# Mutating a minibinder against a Bursaphelenchus peptidase S8 pro-domain

The site on this target, a peptidase S8 pro-domain-containing protein from Bursaphelenchus, intersperses aromatic and methionine side chains with lysines and exposed backbone. A binder must cover the nonpolar surface while giving nearby charged and polar groups suitable partners. All structures and binding outcomes here come from prediction rather than measurement.

Target sequence: MADQVTLKLKEADDNKAKEVAELYGFEVKGESFMESHYFLHYSNPSLTVEQKQTQLEQLNSDPFVHWAKSTSPKSV

Starting minibinder, 82 residues: DEEDELIDALIEALLKAENKEEIEDRIMDFRTEYDLYAFRKLMRKIRRLLRNGRNPDKLEEILKFVERIYKAFIEFEEEYQQ

Co-folded model of the target and the binder:
């Protein structure tokens, strides 16, 4: 199952979103859906749950990131 | 039930929000704990309040944000999820 992550940067910057995502092992999917907000996927879907959580924590530590959260689909 | 109470509390918090960023953050926090079915329930409750003429300007603004976020997640699931 592909895990969805939502990224909010401190400022809207599409190029920064791609750079930050790539740096921490994510890929930006689509365009910004709301100012400063982006959908991400893990670049490597074969990671363990623990490895995915570690990468998410590292992303959250980036100085350009306001927050990043798991928003995986939970409905049918 | 407990989900309904949490949705009612969210609506109250959104009505008290001071700026656009607080509204967005509260809706996104809700998304991290609840699924898109809960978003449909949230939208139904807001629409009911609007039909009853309560806080129309603020609730219309809130509904626009909730609808935008809901649509984005639905489209993303259709486009990029397997």
């Amino acid at each position: 199952m592909a895990d969805q992550v939502t990224l909010k940067l401190k400022e809207a910057d599409d190029n920064k979103a791609k750079e930050v995502a790539e740096l921490y092992g994510f890929e930006v999917k689509g365009e910004s859906f709301m100012e400063s907000h982006y959908f991400l996927h893990y670049s490597n879907p074969s990671l363990t749950v623990e490895q995915k959580q570690t990468q998410l924590e590292q992303l959250n530590s980036d100085p350009f990131v306001h927050w990043a959260k798991s928003t995986s689909p939970k409905s049918v | 039930d407990e989900e309904d109470e949490l949705i009612d509390a969210l609506i109250e918090a959104l009505l008290k929000a001071e700026n656009k960023e607080e509204i967005e953050d509260r809706i996104m926090d809700f998304r991290t704990e609840y699924d898109l079915y809960a978003f449909r329930k949230l939208m139904r409750k807001i629409r009911r309040l609007l039909r009853n003429g309560r806080n129309p300007d603020k609730l219309e603004e809130i509904l626009k944000f909730v609808e935008r976020i809901y649509k984005a997640f639905i489209e993303f699931e259709e486009e990029y999820q397997q």

The binder engages through helices 2 and 4. Target residues are labelled as such, and all others belong to the binder. Each mutant is built on and compared with the current lead, initially the starting design.

## Asp25Tyr + Leu36Phe

Following Asp25Tyr + Leu36Phe, the binder is predicted to bind far less tightly, and no reliable complex emerges. In the lead, Asp25 forms a salt bridge with target Lys8 and a hydrogen bond with target Trp67, while Leu36 makes no persistent contact. Replacing that carboxylate with a bulky neutral ring is the likelier cause, although neither mutation is tested alone.

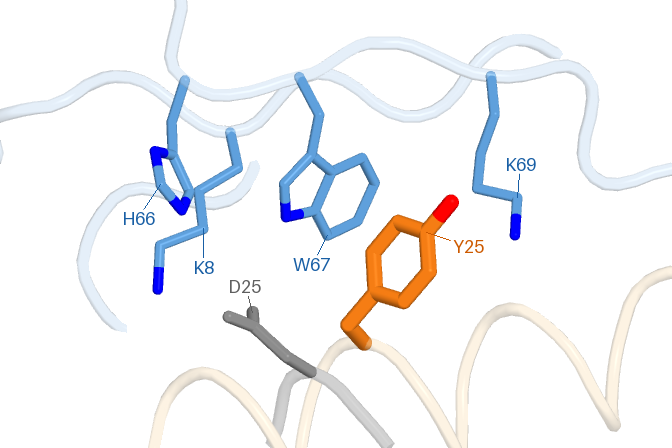
Asp25Tyr with target Lys8, His66, Trp67 and Lys69; close-ups show the old side chain in gray, the new in orange and target residues in blue. Only one of the repeated predictions is pictured each time, with dashes for its possible hydrogen bonds; some don't hold up in repeat predictions, and the text doesn't count them.

## Phe65Ile + Phe76Tyr

The Phe65Ile + Phe76Tyr mutant binds more strongly in the model and becomes the current lead. Tyr76 gives up target Lys29 but keeps the ring against target Gln4, Phe39 and His41, adding a hydrogen bond to the histidine. That bond plausibly explains the gain, though Ile65, away from the interface, could contribute indirectly.

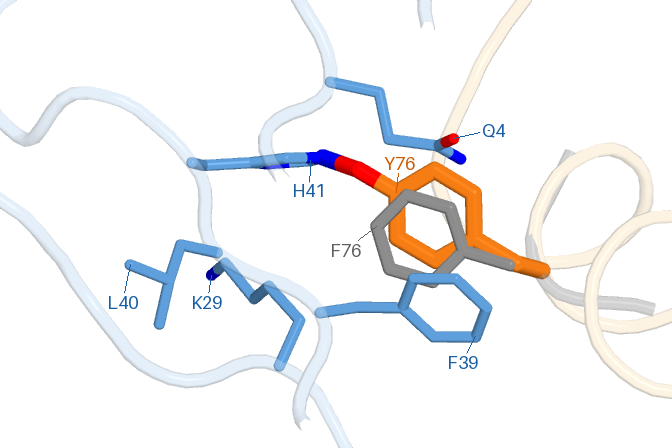
Phe76Tyr with target Gln4, Lys29, Phe39, Leu40 and His41.

## Arg31Met + Ala72Gly

For Arg31Met + Ala72Gly, predicted binding moves downward, and the lead stands. Arg31 lies against target Thr71 and hydrogen-bonds to its backbone, whereas methionine has no side-chain donor and only grazes target Pro73, which Leu36 now contacts. Gly72 loses most of the alanine's contact with target Phe33 and Phe39. Either loss could matter.

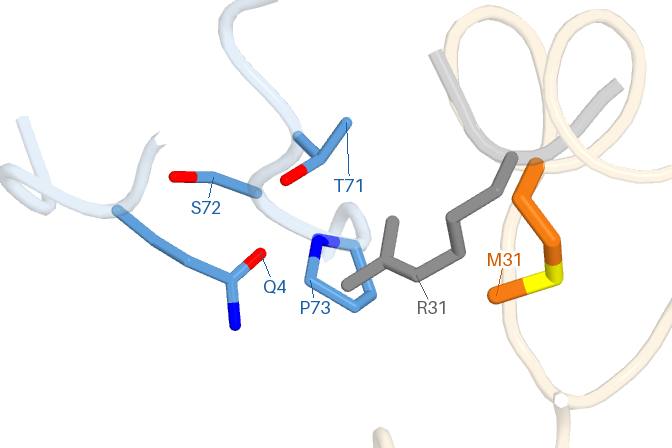
Arg31Met with target Gln4, Thr71, Ser72 and Pro73.

## Glu3Ile + Asp29Gln + Arg68Trp

With Glu3Ile + Asp29Gln + Arg68Trp, the binder is expected to bind about as tightly as the lead, which is retained. At position 29, a hydrogen bond replaces the salt bridge to target Lys69. Position 68 trades contact with target Met34 for a hydrogen bond to the backbone of target Phe33, and position 3 stays clear. These exchanges may each be minor or may cancel.

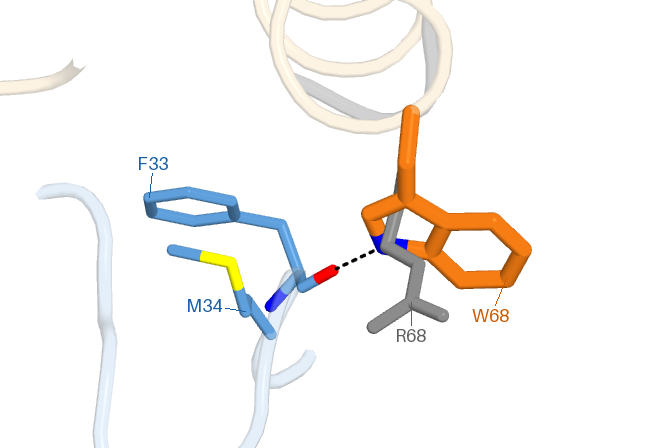
Arg68Trp with target Phe33 and Met34.

## Ala72Gly + Glu78Arg

The Ala72Gly + Glu78Arg mutant is modelled to bind about as strongly as the lead and is not adopted. Gly72 again only brushes target Phe33 and Phe39, and position 78 makes no lasting contact with either side chain. The alanine methyl thus seems dispensable, pointing to Arg31Met as the source of the earlier decline.

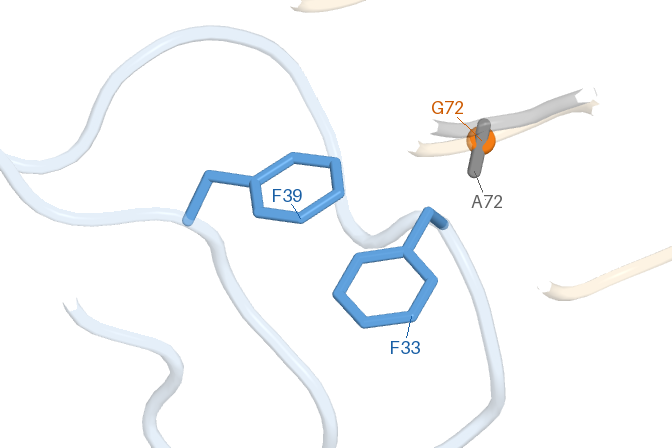
Ala72Gly with target Phe33 and Phe39.

## Arg31Gln + Glu77Asp + Tyr80Met

Arg31Gln + Glu77Asp + Tyr80Met lowers predicted binding, leaving the lead unchanged. Gln31 loses the backbone hydrogen bond and merely skims target Thr71 and Ser72. Asp77 drops a marginal contact with target Pro73, and position 80 shifts from target Lys29 to target His41. Arginine's reach may matter at position 31, but the effects are not separated.

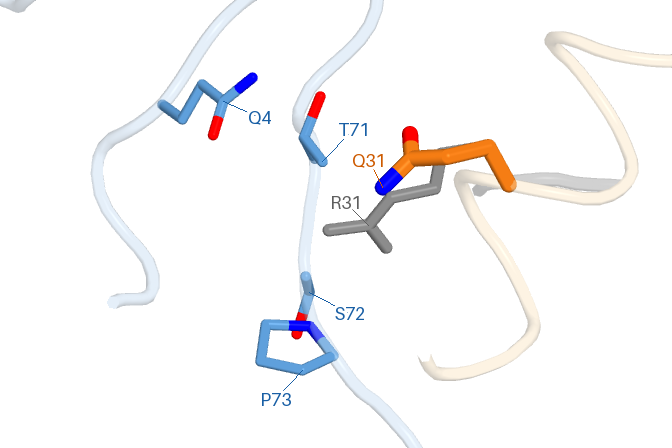
Arg31Gln with target Gln4, Thr71, Ser72 and Pro73.

## Ala72Leu + Tyr80Leu

Following Ala72Leu + Tyr80Leu, predicted binding is much weaker, with no dependable placement on the target, so the mutant is set aside. Ala72 sits against target Phe33 and Phe39, where leucine may be too large. Removing the Tyr80 ring from target Lys29 could add to the loss.

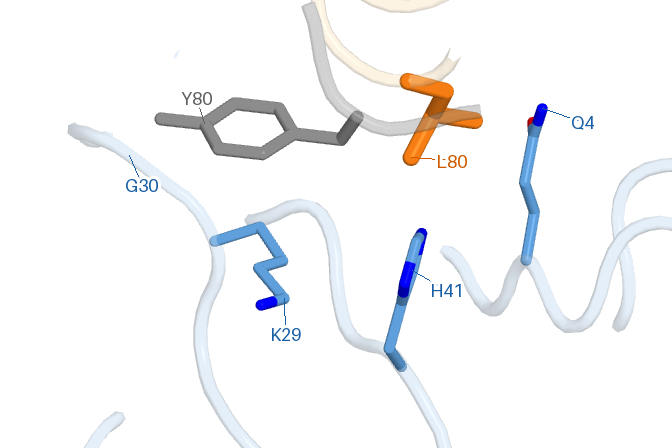
Tyr80Leu with target Gln4, Lys29, Gly30 and His41.

## Glu21Lys + Phe73Ala + Tyr80His

The Glu21Lys + Phe73Ala + Tyr80His mutant binds far more weakly by prediction, yields no trustworthy complex and is dropped. Lys21 puts a positive charge where glutamate paired with target Lys8. Ala73 removes a ring that covered target Gln4, Phe39 and Thr71, and His80 alters the partner of target Lys29. Repulsion and lost nonpolar burial are both plausible causes.

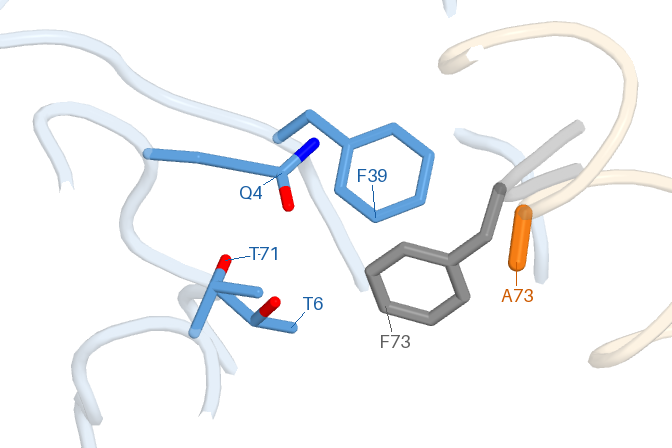
Phe73Ala with target Gln4, Thr6, Phe39 and Thr71.

## Thr32Leu + Arg68Glu

For Thr32Leu + Arg68Glu, computed binding moves upward, giving a new lead. Where threonine met only target Lys69, Leu32 spans target Trp67, Lys69 and Thr71 and forms a backbone-to-backbone hydrogen bond with target Ser72. Position 68 stays against target Met34 despite its reversed charge.

Elsewhere, Glu33 engages target Lys74 and Met28 reaches target Phe33, while Arg31 and Phe73 stop resting on target Thr71. Broader nonpolar coverage by leucine is the likeliest source of the gain.

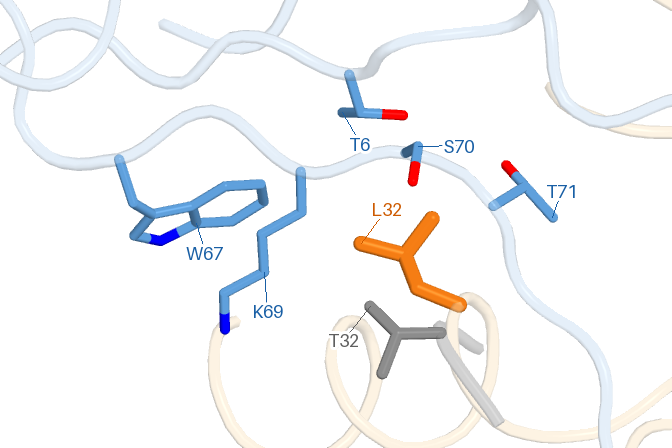
Thr32Leu with target Thr6, Trp67, Lys69, Ser70 and Thr71.

## Glu21Ser + Glu33Lys + Gln81Ala

With Glu21Ser + Glu33Lys + Gln81Ala, the binder is expected to bind more tightly, and all three mutations are carried forward. Ser21 holds target Lys8 through hydrogen bonds, and Glu24 takes over the salt bridge while also contacting target His37. Lys33 forfeits the glutamate's salt bridge and other contacts with target Lys74, and Ala81 stays off the interface.

Arg31 gains a hydrogen bond to the backbone of target Ser75, while Met28, Tyr34 and Phe73 each shed some contact. The rearranged polar network may outweigh these losses, but no single mutation can be credited.

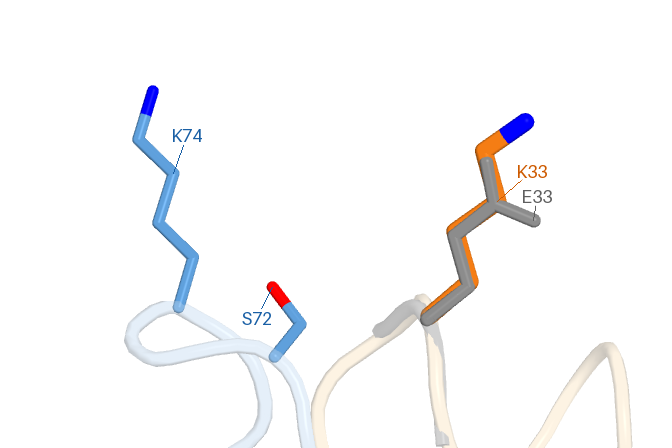
Glu33Lys with target Ser72 and Lys74.

## Leu32Ile + Leu36Ile

The Leu32Ile + Leu36Ile mutant is modelled to bind far more weakly, and the lead stands. Ile32 keeps target Lys69 and Thr71 but loses target Trp67 and the hydrogen bonds to target Ser72 and Ser75. Arg31 and Asp35 also release target Ser75, and Ile36 loses a faint contact with target Val76. Isoleucine branches closer to the backbone than leucine, which may unsettle this end of helix 2.

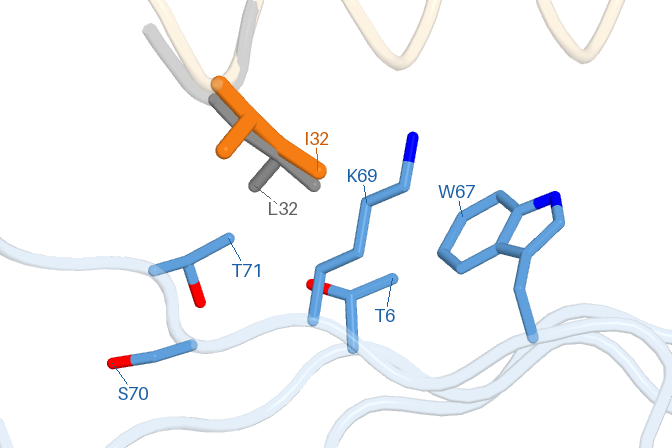
Leu32Ile with target Thr6, Trp67, Lys69, Ser70 and Thr71.

## Leu36Gln + Ala72Ser + Tyr80Trp

Leu36Gln + Ala72Ser + Tyr80Trp reduces predicted binding and is not kept. Ser72 adds a hydrogen bond to the backbone of target Phe33, and Trp80 covers target Gly30 as well as target Lys29. However, Gln36 leaves target Val76, and Arg31, Leu32 and Asp35 all lose their hold on target Ser75. That release may outweigh the added contacts.

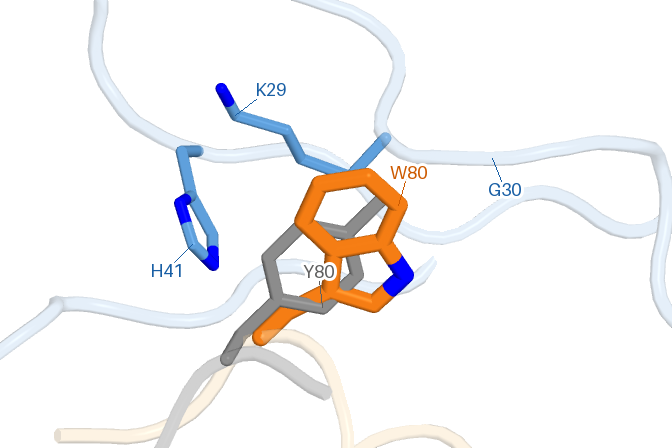
Tyr80Trp with target Lys29, Gly30 and His41.

## Glu68Lys + Ala72Gly + Glu77Tyr

Following Glu68Lys + Ala72Gly + Glu77Tyr, the binder is predicted to bind more tightly and becomes the current lead. Lys68 still lies against target Met34, Gly72 largely withdraws from target Phe33 and Phe39, and Tyr77 lightly meets target Thr71, Ser75 and Val76. Phe73 regains target Phe33, while Leu32 loses its hydrogen bond to target Ser75. These modest shifts do not clearly explain the gain.

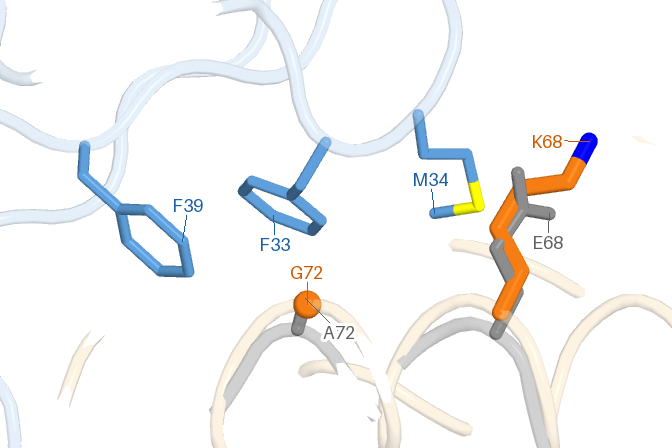
Ala72Gly and Glu68Lys with target Phe33, Met34 and Phe39.

## Met28Gln + Asp29Gln + Asp35Glu

The Met28Gln + Asp29Gln + Asp35Glu mutant binds far more weakly in the model, finds no credible binding position and is dropped. In the lead, Met28 nestles among target Thr6, Phe33 and Trp67, Asp29 pairs with target Lys69, and Asp35 touches target Ser75. Since Asp29Gln appeared tolerable earlier, a polar amide in methionine's largely aromatic surroundings is the main suspect.

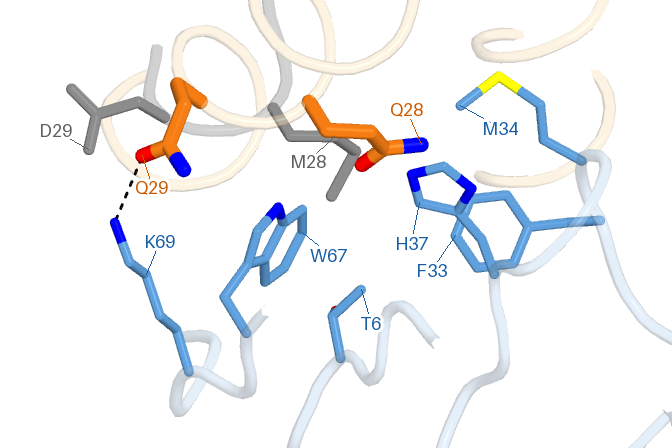
Met28Gln and Asp29Gln with target Thr6, Phe33, Met34, His37, Trp67 and Lys69.

## Ser21Asp + Tyr80Arg

For Ser21Asp + Tyr80Arg, expected binding declines, and the lead is retained. Asp21 replaces serine's hydrogen bonds to target Lys8 with a salt bridge, perhaps redundant beside Glu24 and Asp25. Arg80 turns to hydrogen-bond with target His41, abandoning the tyrosine's contacts with target Lys29 and Gly30, including a hydrogen bond to the glycine backbone. Leaving that loop may account for the decline.

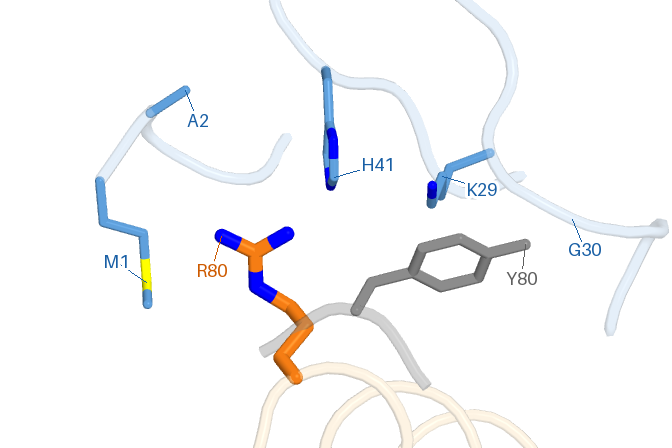
Tyr80Arg with target Met1, Ala2, Lys29, Gly30 and His41.

## Glu24Leu + Met28Asn

With Glu24Leu + Met28Asn, predicted binding is much weaker, no reliable complex forms, and the lead stands. Leu24 cannot reproduce the salt bridge to target Lys8 made by Glu24, which also touches target Met34 and His37. Asn28 again places an amide where methionine met target Thr6, Phe33 and Trp67. Both mutations seem poorly matched to their surroundings.

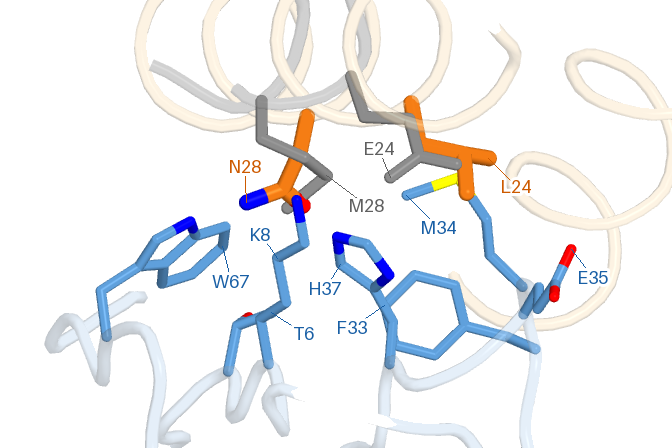
Met28Asn and Glu24Leu with target Thr6, Lys8, Phe33, Met34, Glu35, His37 and Trp67.

## Lys20Arg + Leu32Ile + Asp35Gly

The Lys20Arg + Leu32Ile + Asp35Gly mutant is computed to bind more weakly and is not adopted. Ile32 retains target Trp67 and Lys69 but loses target Thr71 and the backbone bond to target Ser72. Gly35 scarcely reaches target Ser75, Phe73 leaves target Phe33, and position 20 remains outside the interface. Both Ile32 mutants lose the same backbone bond, suggesting that shape matters here as well as hydrophobicity.

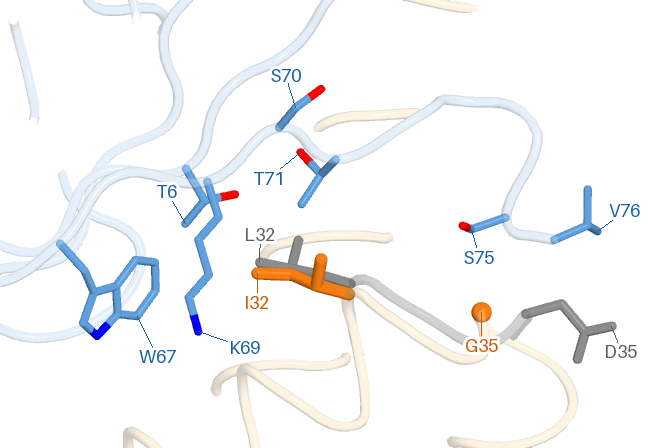
Leu32Ile and Asp35Gly with target Thr6, Trp67, Lys69, Ser70, Thr71, Ser75 and Val76.

## Leu32Asp + Tyr76Gln

Leu32Asp + Tyr76Gln sharply lowers predicted binding, gives no dependable complex and is not kept. Asp32 puts a charge where leucine covered target Trp67, Lys69 and Thr71. Gln76 can still form hydrogen bonds but lacks the ring that lay against target Gln4, Phe39 and His41. Lost nonpolar surface on either helix could be responsible.

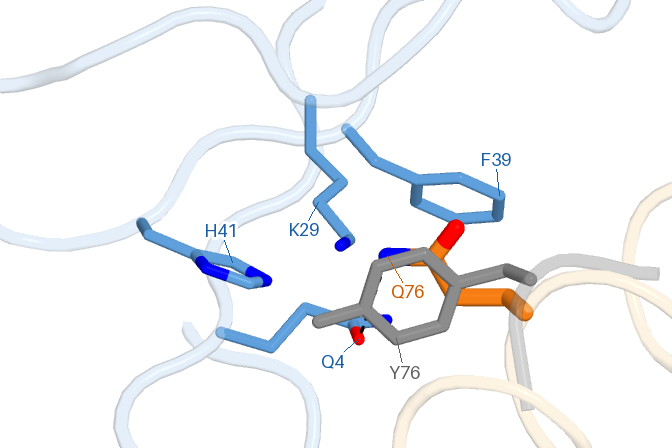
Tyr76Gln with target Gln4, Lys29, Phe39 and His41.

## The final design

The best design carries Glu21Ser + Thr32Leu + Glu33Lys + Phe65Ile + Arg68Lys + Ala72Gly + Phe76Tyr + Glu77Tyr + Gln81Ala. It is predicted to bind far better than the starting design, through a confidently modelled interface.

Final sequence: DEEDELIDALIEALLKAENKSEIEDRIMDFRLKYDLYAFRKLMRKIRRLLRNGRNPDKLEEILKIVEKIYKGFIEYYEEYAQ

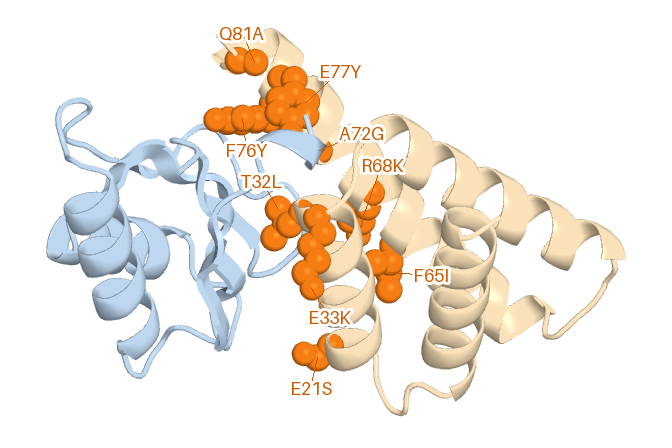
The final complex, with the target in pale blue, the binder in pale orange and side chains that differ from the start as orange spheres.

## What this target wants from a binder

Because every mutant combines mutations, preferences at single positions are inferences. On helix 2, the predictions favor nonpolar Met28 against target Phe33 and Trp67, and Leu32 across target Trp67, Lys69 and Thr71. Around these, they favor acidic Glu24 and Asp25 with a small polar Ser21 at target Lys8, and a long hydrogen-bond donor, Arg31, reaching the backbone of target Ser75. Asp29 complements target Lys69, although its charge appears less essential.

On helix 4, they favor aromatic rings: Phe73 against target Phe33 and Phe39, Tyr76 hydrogen-bonded to target His41, and Tyr80 along target Lys29 and Gly30. Ile69 covers target Met34, position 68 accepts varied long side chains, and position 72 is best kept to glycine or alanine.

The predictions disfavor amides at position 28, isoleucine or aspartate at 32, bulk at 72 and loss of the rings at 73, 76 or 80. They also argue against removing the acids at 24 and 25 or placing a positive charge beside target Lys8. Leu36 is safest left alone, since every mutant that replaces it has weaker predicted binding despite its sparse contact with the target.